Tuning a helical minibinder against a LytTr domain

How does a helix grip a surface that is both charged and greasy? The target here, a LytTr DNA-binding domain-containing protein from Eubacteriales, offers strands and loops where acidic side chains lie among aromatic and aliphatic ones. Covering the greasy parts means compensating nearby polar groups for the water they lose.

Target sequence: MKVYITENNAVTETTVEITCVEASPEVKRLEHYIMEFDSRLKGKNDGETMYVNARDVLYFESVDNRTFMYTKDNVLEAERKLYELEDTLNKKDFFRCSKSVIVNVNAIKALKPEITRNILATLETGEVVTISRRYVKAFKELIGGEA

Starting binder, 69 residues: SELERRARELEDRMRALKDEWKRILREYRESGDYSEEAQAALRAARIAVSKAQMRTKRARRAVRRLLNQ

Co-folded model of the target and the binder:
Amino acid sequence: MKVYITENNAVTETTVEITCVEASPEVKRLEHYIMEFDSRLKGKNDGETMYVNARDVLYFESVDNRTFMYTKDNVLEAERKLYELEDTLNKKDFFRCSKSVIVNVNAIKALKPEITRNILATLETGEVVTISRRYVKAFKELIGGEA
Amino acid sequence: SELERRARELEDRMRALKDEWKRILREYRESGDYSEEAQAALRAARIAVSKAQMRTKRARRAVRRLLNQ
Repeated sequence: MKVYITENNAVTETTVEITCVEASPEVKRLEHYIMEFDSRLKGKNDGETMYVNARDVLYFESVDNRTFMYTKDNVLEAERKLYELEDTLNKKDFFRCSKSVIVNVNAIKALKPEITRNILATLETGEVVTISRRYVKAFKELIGGEA
Repeated sequence: SELERRARELEDRMRALKDEWKRILREYRESGDYSEEAQAALRAARIAVSKAQMRTKRARRAVRRLLNQ
């Protein structure tokens, strides 16, 4: 599969065109992934509503029954609880890694096992989230498949 | 004007909060202290920066509206 990027300053939005022999199940999965790439999440920062693309969220955290979304530049309070987000987010990209955190696996730069059997995930910003021991088996299955 | 002065104060505070957040993040990474207390401190610093950014944005809008009278 080849991918080309053509810059055109006359366009008003980015488009994706898939050229293929047939729209196989594999091509349809790719289409679905592309459509989810531009998913938008609603949140609030200091009372002001903002929208962010799901792919830009590094992790979600529940603190005192409130849910926060962390991006590189912002912290937003989400309107949904973690269990609702878990049901709607792409499960290949977002993993509930503890009781209080859903992490974007694509934002992880490094993994370090602990003696406690947790895994420390260092994100692209240098922030660290903990994959709790209870979730480690499912996490390993997600990122590496069965070994 | 007072609006311009207020916007400048908020920008300065935002910069100070960003520096503090970066310091806390660096210490967090270098120390290896991943306790709940350390995570809460990092989270609070991140939230403070995000709120300061929004307040600065609102203050800049108010200045722009005044100058367009």

All structures and binding outcomes here are computer predictions, with nothing measured at the bench. Each round makes its changes on the running best, initially the starting binder, which has no reliable placement on the target.

1. Q: What do Leu25Asn in helix 1 and Arg46Asp in helix 2 do? A: They give a predicted loss. Neither this variant nor the starting binder docks convincingly, so there are no contacts to explain the difference.

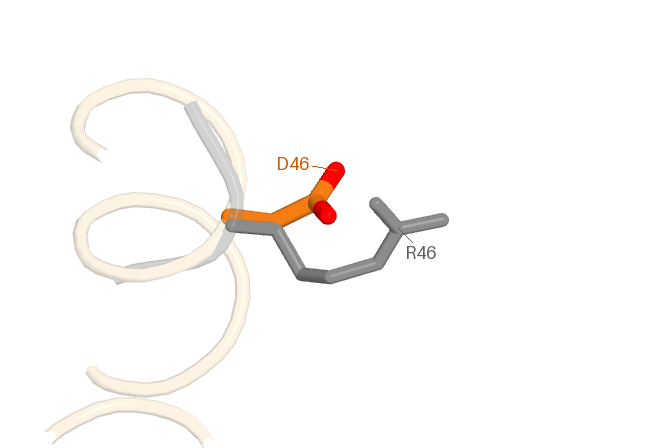
Arg46Asp, with the old binder overlaid on the new pose and no target residue close enough to draw; close-ups show old side chains in gray, new ones in orange and target residues in blue. The close-ups each come from a single predicted structure, whose polar contacts are dashed; the text counts only contacts that most of the models share.

2. Q: What about Arg43Glu and Gln53Met, both in helix 2? A: The pair comes out behind in the prediction. Placement is again uncertain, leaving the cause unknown, and the starting binder remains the running best.

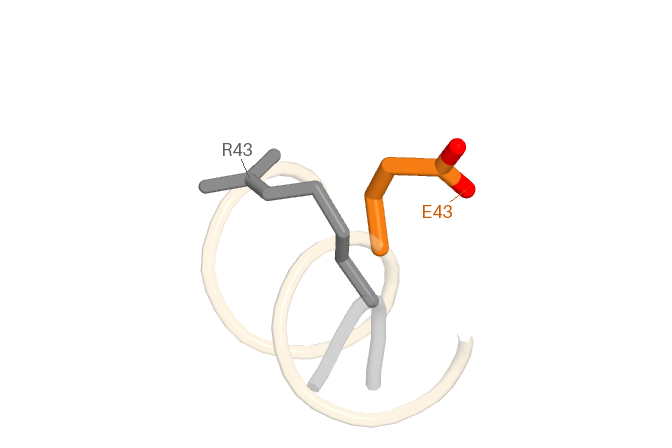
Arg43Glu, with the old binder overlaid on the new pose and no target residue near enough to show.

3. Q: How do Trp21Tyr in helix 1 and Ile47Arg in helix 2 fare? A: They bring a large predicted gain and become part of the running best. The binder now has a defined pose, in which Arg47 forms a salt bridge with target Glu61, rests against Phe68, Tyr70 and Val75, and hydrogen-bonds to Tyr70. Arginine plausibly suits this mixed patch because its long stem can pack while its tip pairs with an acid. Binder Tyr21 makes no consistent contact, though the two changes cannot be credited separately.

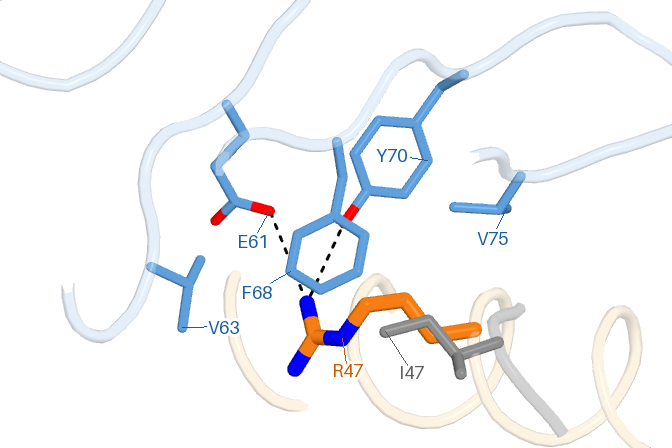
Ile47Arg among target Glu61, Val63, Phe68, Tyr70 and Val75.

4. Q: What follows from Arg46Gln and Arg58Glu in helix 2? A: The modelled interaction gets much weaker, and the pose becomes uncertain. In the running best, Arg46 pairs with target Glu127 and hydrogen-bonds to the backbone of Thr71 and Asn74, while binder Arg58 pairs with target Asp46 and Glu48. Removing one positive charge and reversing another probably suits these acids poorly.

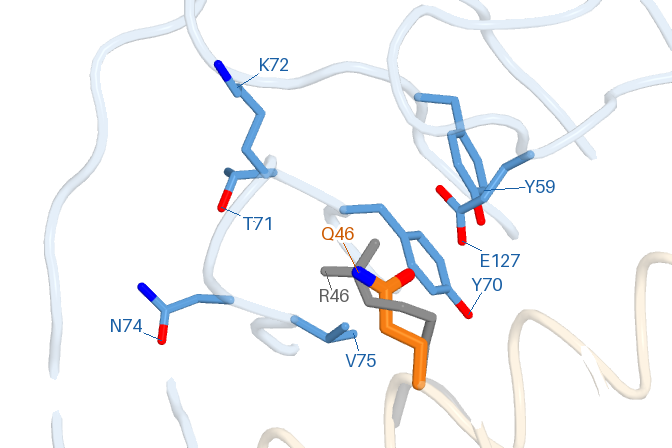
Arg46Gln overlaid on the earlier pose, near target Tyr70, Thr71, Asn74 and Glu127.

5. Q: And Ser50Pro with Met54Tyr, also in helix 2? A: These are predicted to impair binding severely, leaving no dependable pose. Binder Ser50 hydrogen-bonds to target Asn45 and the Val75 backbone, and binder Met54 lies against target Asn45, Asp46, Glu48 and Met50. Proline lacks serine's hydroxyl and tends to distort helices, while a rigid tyrosine ring may fit less easily than flexible methionine.

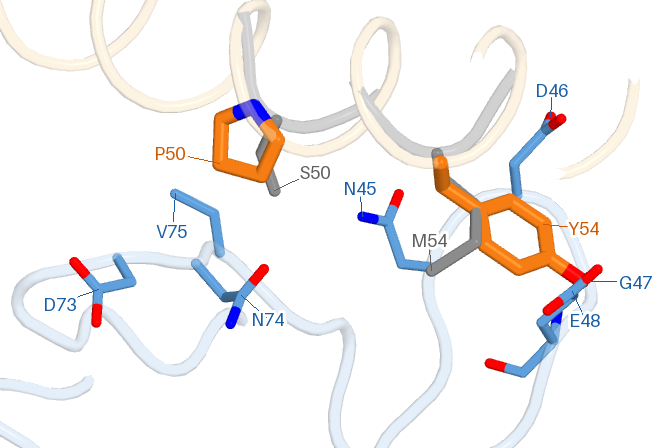
Ser50Pro and Met54Tyr overlaid on the earlier pose, near target Asn45, Asp46, Glu48 and Val75.

6. Q: What happens with Arg29His in helix 1 and Lys51Glu in helix 2? A: They are expected to enhance affinity, and both carry forward. Where Arg29 only grazes target Thr125 and Gly126, His29 hydrogen-bonds to the Gly126 backbone. Glu51 touches target Asp46 as the lysine does, but brings like charges together. The new hydrogen bond may outweigh that repulsion, although neither change is tested alone.

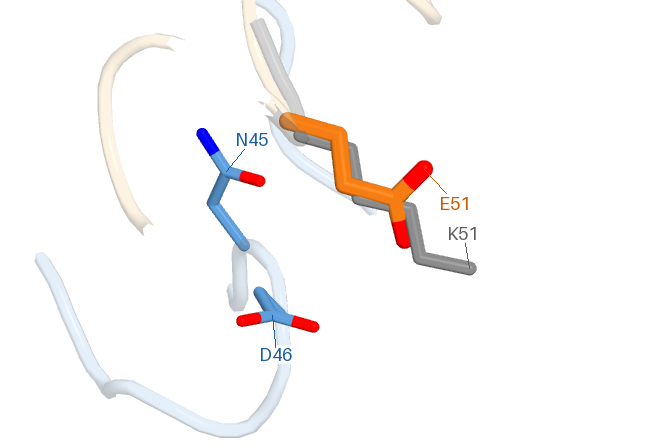
Lys51Glu beside target Asn45 and Asp46.

7. Q: What is the effect of Leu25Asp in helix 1 and Arg55Lys in helix 2? A: The result is a predicted loss. Leu25 brushes target Thr125 and Gly126, whereas Asp25 has no lasting contact. Lys55 still touches target Asp46 but lacks the arginine's salt bridge, and binder Leu42 loses its packing against target Glu127. Any of these could contribute.

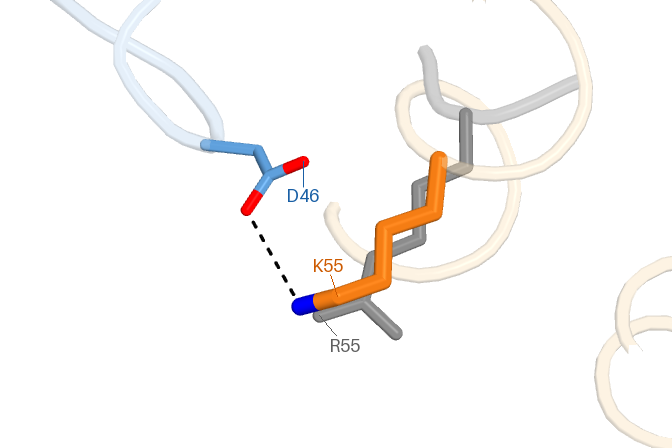
Arg55Lys beside target Asp46.

8. Q: How does helix 2 take Glu51Asn and Met54Glu? A: The variant falls far behind in the prediction and cannot be placed reliably. Both original residues touch target Asp46, with Met54 also reaching Asn45 and Glu48. Asparagine removes a negative charge from this acidic patch, but Glu54 adds one where methionine packs, which is probably the costlier change.

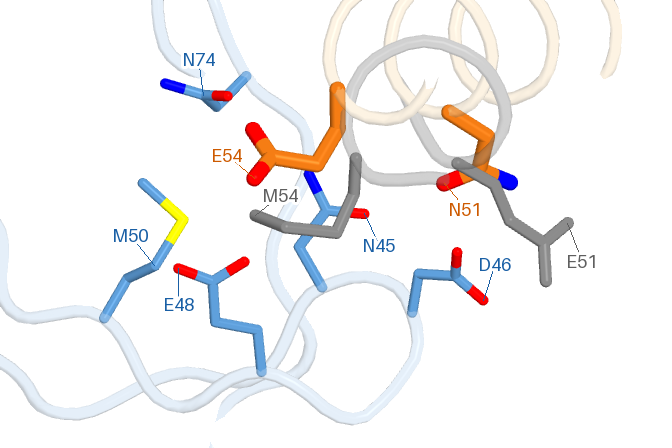
Met54Glu and Glu51Asn with target Asn45, Asp46, Glu48, Met50 and Asn74.

9. Q: Where do Arg43Tyr and Arg47Ile in helix 2 lead? A: To a large predicted loss, with no settled pose. Arg43 lies against target Tyr59 and Tyr70, hydrogen-bonds to the Val128 backbone, and shares target Glu61 as a salt-bridge partner with binder Arg47. Tyrosine and isoleucine offer bulk without charge, suggesting that packing alone is not enough here.

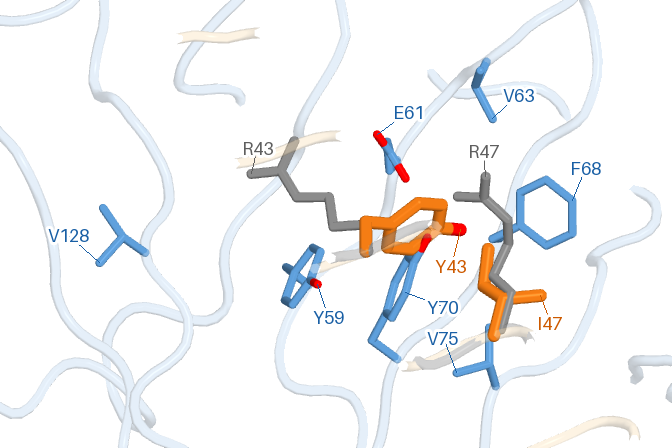
Arg43Tyr and Arg47Ile overlaid on the earlier pose, near target Tyr59, Glu61, Phe68 and Tyr70.

10. Q: What do Arg43Met and Glu51Leu in helix 2 bring? A: They are expected to reduce affinity sharply, and the docking becomes unreliable. Leucine removes the like charge beside target Asp46, which might seem helpful. Methionine, however, cannot reproduce arginine's bonds to target Glu61 and the Val128 backbone, making it the likelier cause.

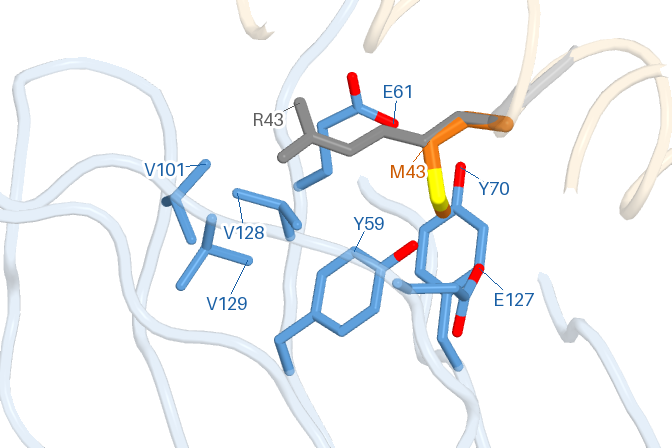
Arg43Met overlaid on the earlier pose, near target Tyr59, Glu61, Tyr70 and Val128.

11. Q: How about Arg47Tyr and Ser50Ile, a turn apart in helix 2? A: The modelled interaction weakens greatly, and no clear pose remains. Tyrosine cannot replace the salt bridge to target Glu61. Isoleucine puts a branched hydrocarbon where serine hydrogen-bonds to target Asn45 and Val75, so crowding may add to the cost.

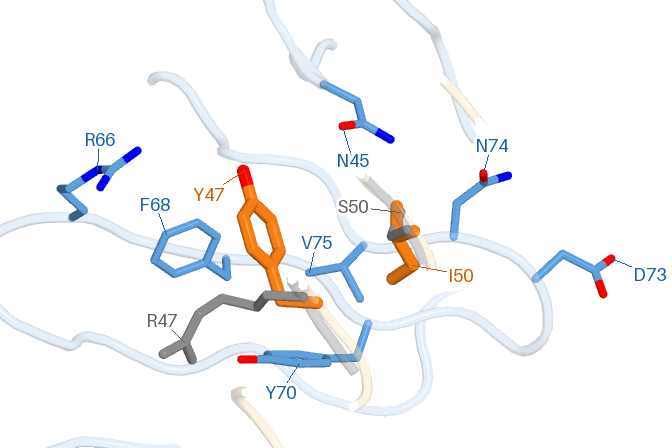
Arg47Tyr and Ser50Ile overlaid on the earlier pose, near target Asn45, Phe68, Tyr70 and Val75.

12. Q: What comes of Arg46Tyr and Glu51Arg in helix 2? A: A steep predicted loss, with the binder's position unresolved. Arg51 could in principle attract target Asp46, which Glu51 should repel. Any such benefit seems too small to offset losing binder Arg46, with its salt bridge to target Glu127 and its backbone hydrogen bonds.

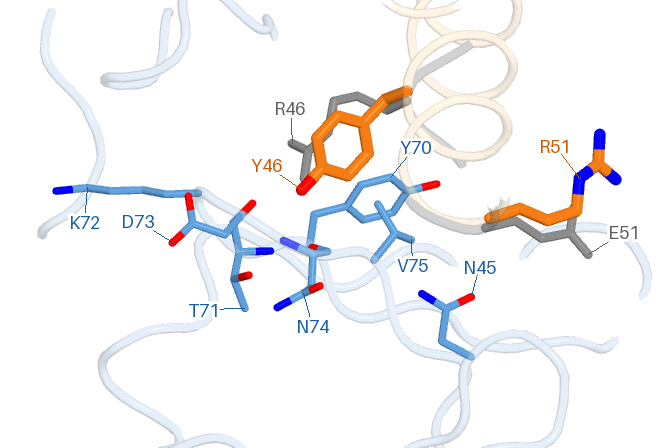
Arg46Tyr and Glu51Arg overlaid on the earlier pose, near target Asn45, Thr71, Asn74 and Val75.

13. Q: How do Arg43Ala and Arg46Glu in helix 2 compare with the running best? A: They come out far behind in the prediction, without a trustworthy pose. The two arginines pair with target Glu61 and Glu127, respectively. Alanine gives up both reach and charge, while glutamate would probably repel the acid that arginine attracts.

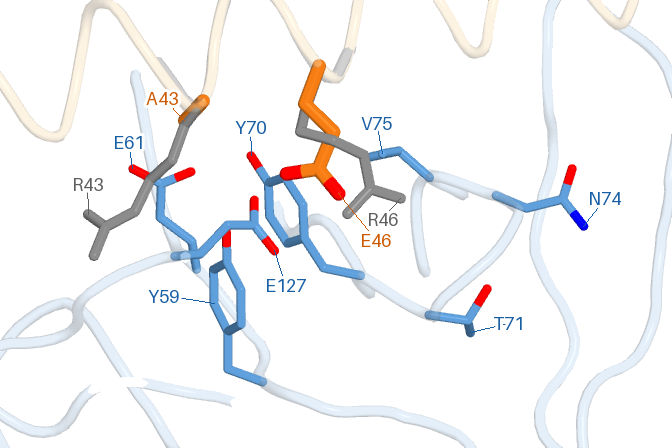
Arg46Glu and Arg43Ala overlaid on the earlier pose, near target Tyr59, Glu61, Tyr70 and Glu127.

14. Q: What if His29Leu in helix 1 joins Arg47Trp in helix 2? A: The combination is predicted to impair binding greatly, and placement is uncertain. Leucine's side chain cannot hydrogen-bond to target Gly126. Tryptophan might pack against target Phe68 and Tyr70 but, like isoleucine and tyrosine at this position, offers Glu61 no positive charge.

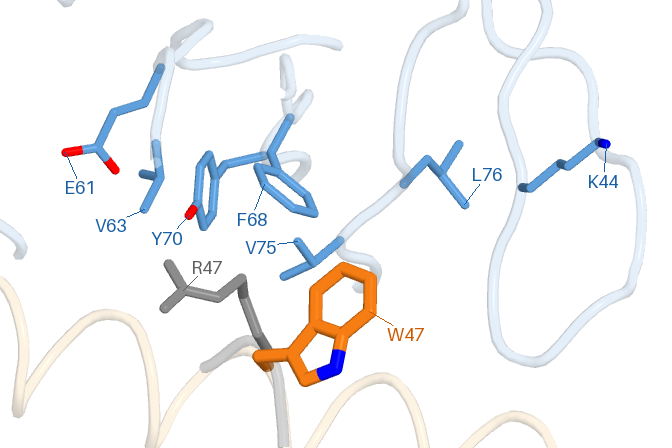
Arg47Trp with target Glu61, Val63, Phe68, Tyr70 and Val75.

15. Q: What results from Tyr28Met in helix 1 and Arg58Lys in helix 2? A: The modelled interaction gets stronger, making this the running best. Met28 rests on target Val128 just as the tyrosine does. Lys58 keeps the salt bridge and backbone hydrogen bond to target Asp46, and still touches Glu48, though without a salt bridge. Elsewhere, binder Tyr21 gains a hydrogen bond to target Glu127. That may help, since contacts at the changed positions do not explain the gain.

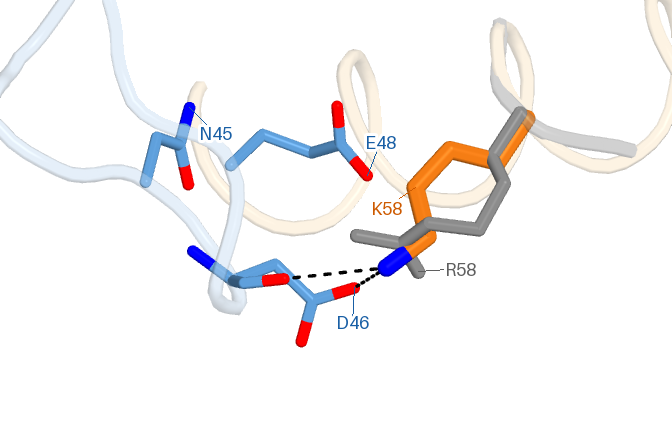
Arg58Lys with target Asn45, Asp46 and Glu48.

16. Q: What about Leu25Pro in helix 1 and Leu42Lys in helix 2? A: Expected affinity drops steeply, and the variant has no convincing pose. Leu25 only skims target Thr125, Gly126 and Glu127, while binder Leu42 packs against that glutamate. Lysine could pair with the acid, but proline may disrupt helix 1; their effects cannot be separated.

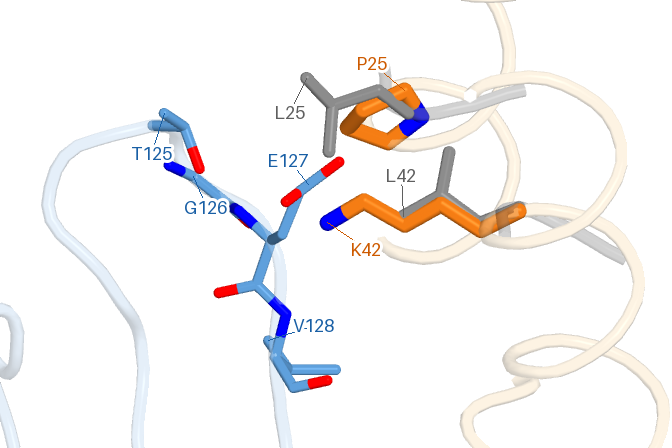
Leu25Pro and Leu42Lys overlaid on the earlier pose, near target Thr125, Gly126, Glu127 and Val128.

17. Q: How do His29Leu in helix 1 and Arg46Gln in helix 2 fare together? A: They produce a large predicted loss, and the binder docks differently. Position 29 trades its hydrogen bond to target Gly126 for packing against Leu111, Phe139 and Lys140. Position 46 leaves target Glu127 and the Thr71 loop for Asn106, Ala107, Lys109 and Glu124. The move suggests that one or both original side chains help hold the earlier pose.

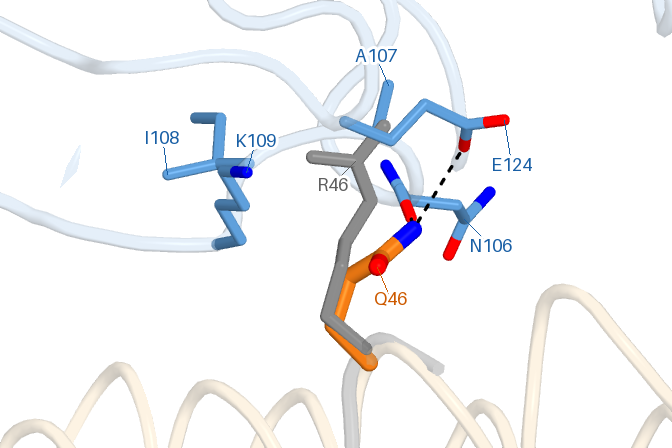
Arg46Gln, with the old binder overlaid on the new pose, near target Asn106, Ala107, Lys109 and Glu124.

The best design overall comes from round 15 and carries Trp21Tyr, Tyr28Met, Arg29His, Ile47Arg, Lys51Glu and Arg58Lys. It is far ahead of the start in the prediction, with a confidently modelled interface.

Final sequence: SELERRARELEDRMRALKDEYKRILREMHESGDYSEEAQAALRAARRAVSEAQMRTKKARRAVRRLLNQ

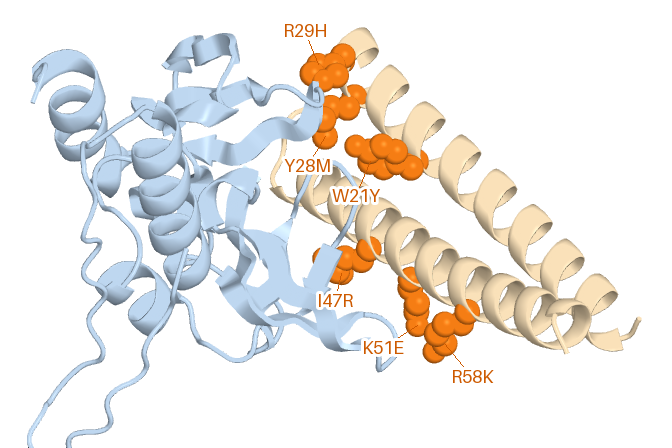
The final complex, with the target in pale blue, the binder in pale orange and side chains that differ from the start as orange spheres.

What does this target want? The predictions favor arginines at binder positions 43, 46 and 47, pairing with target Glu61 and Glu127 while packing around Tyr70. Further along helix 2, they favor a small hydrogen-bonding serine at 50, a flexible, uncharged methionine at 54, and positive side chains facing target Asp46: arginine at 55 and lysine or arginine at 58. Helix 1 adds hydrogen bonds from Tyr21 and His29, plus packing from Met28.

Because the changes come in pairs, these individual roles are inferences. Still, the predictions argue against replacing the central arginines with neutral or acidic residues, putting proline in either helix, crowding position 50, or placing an acid at 54.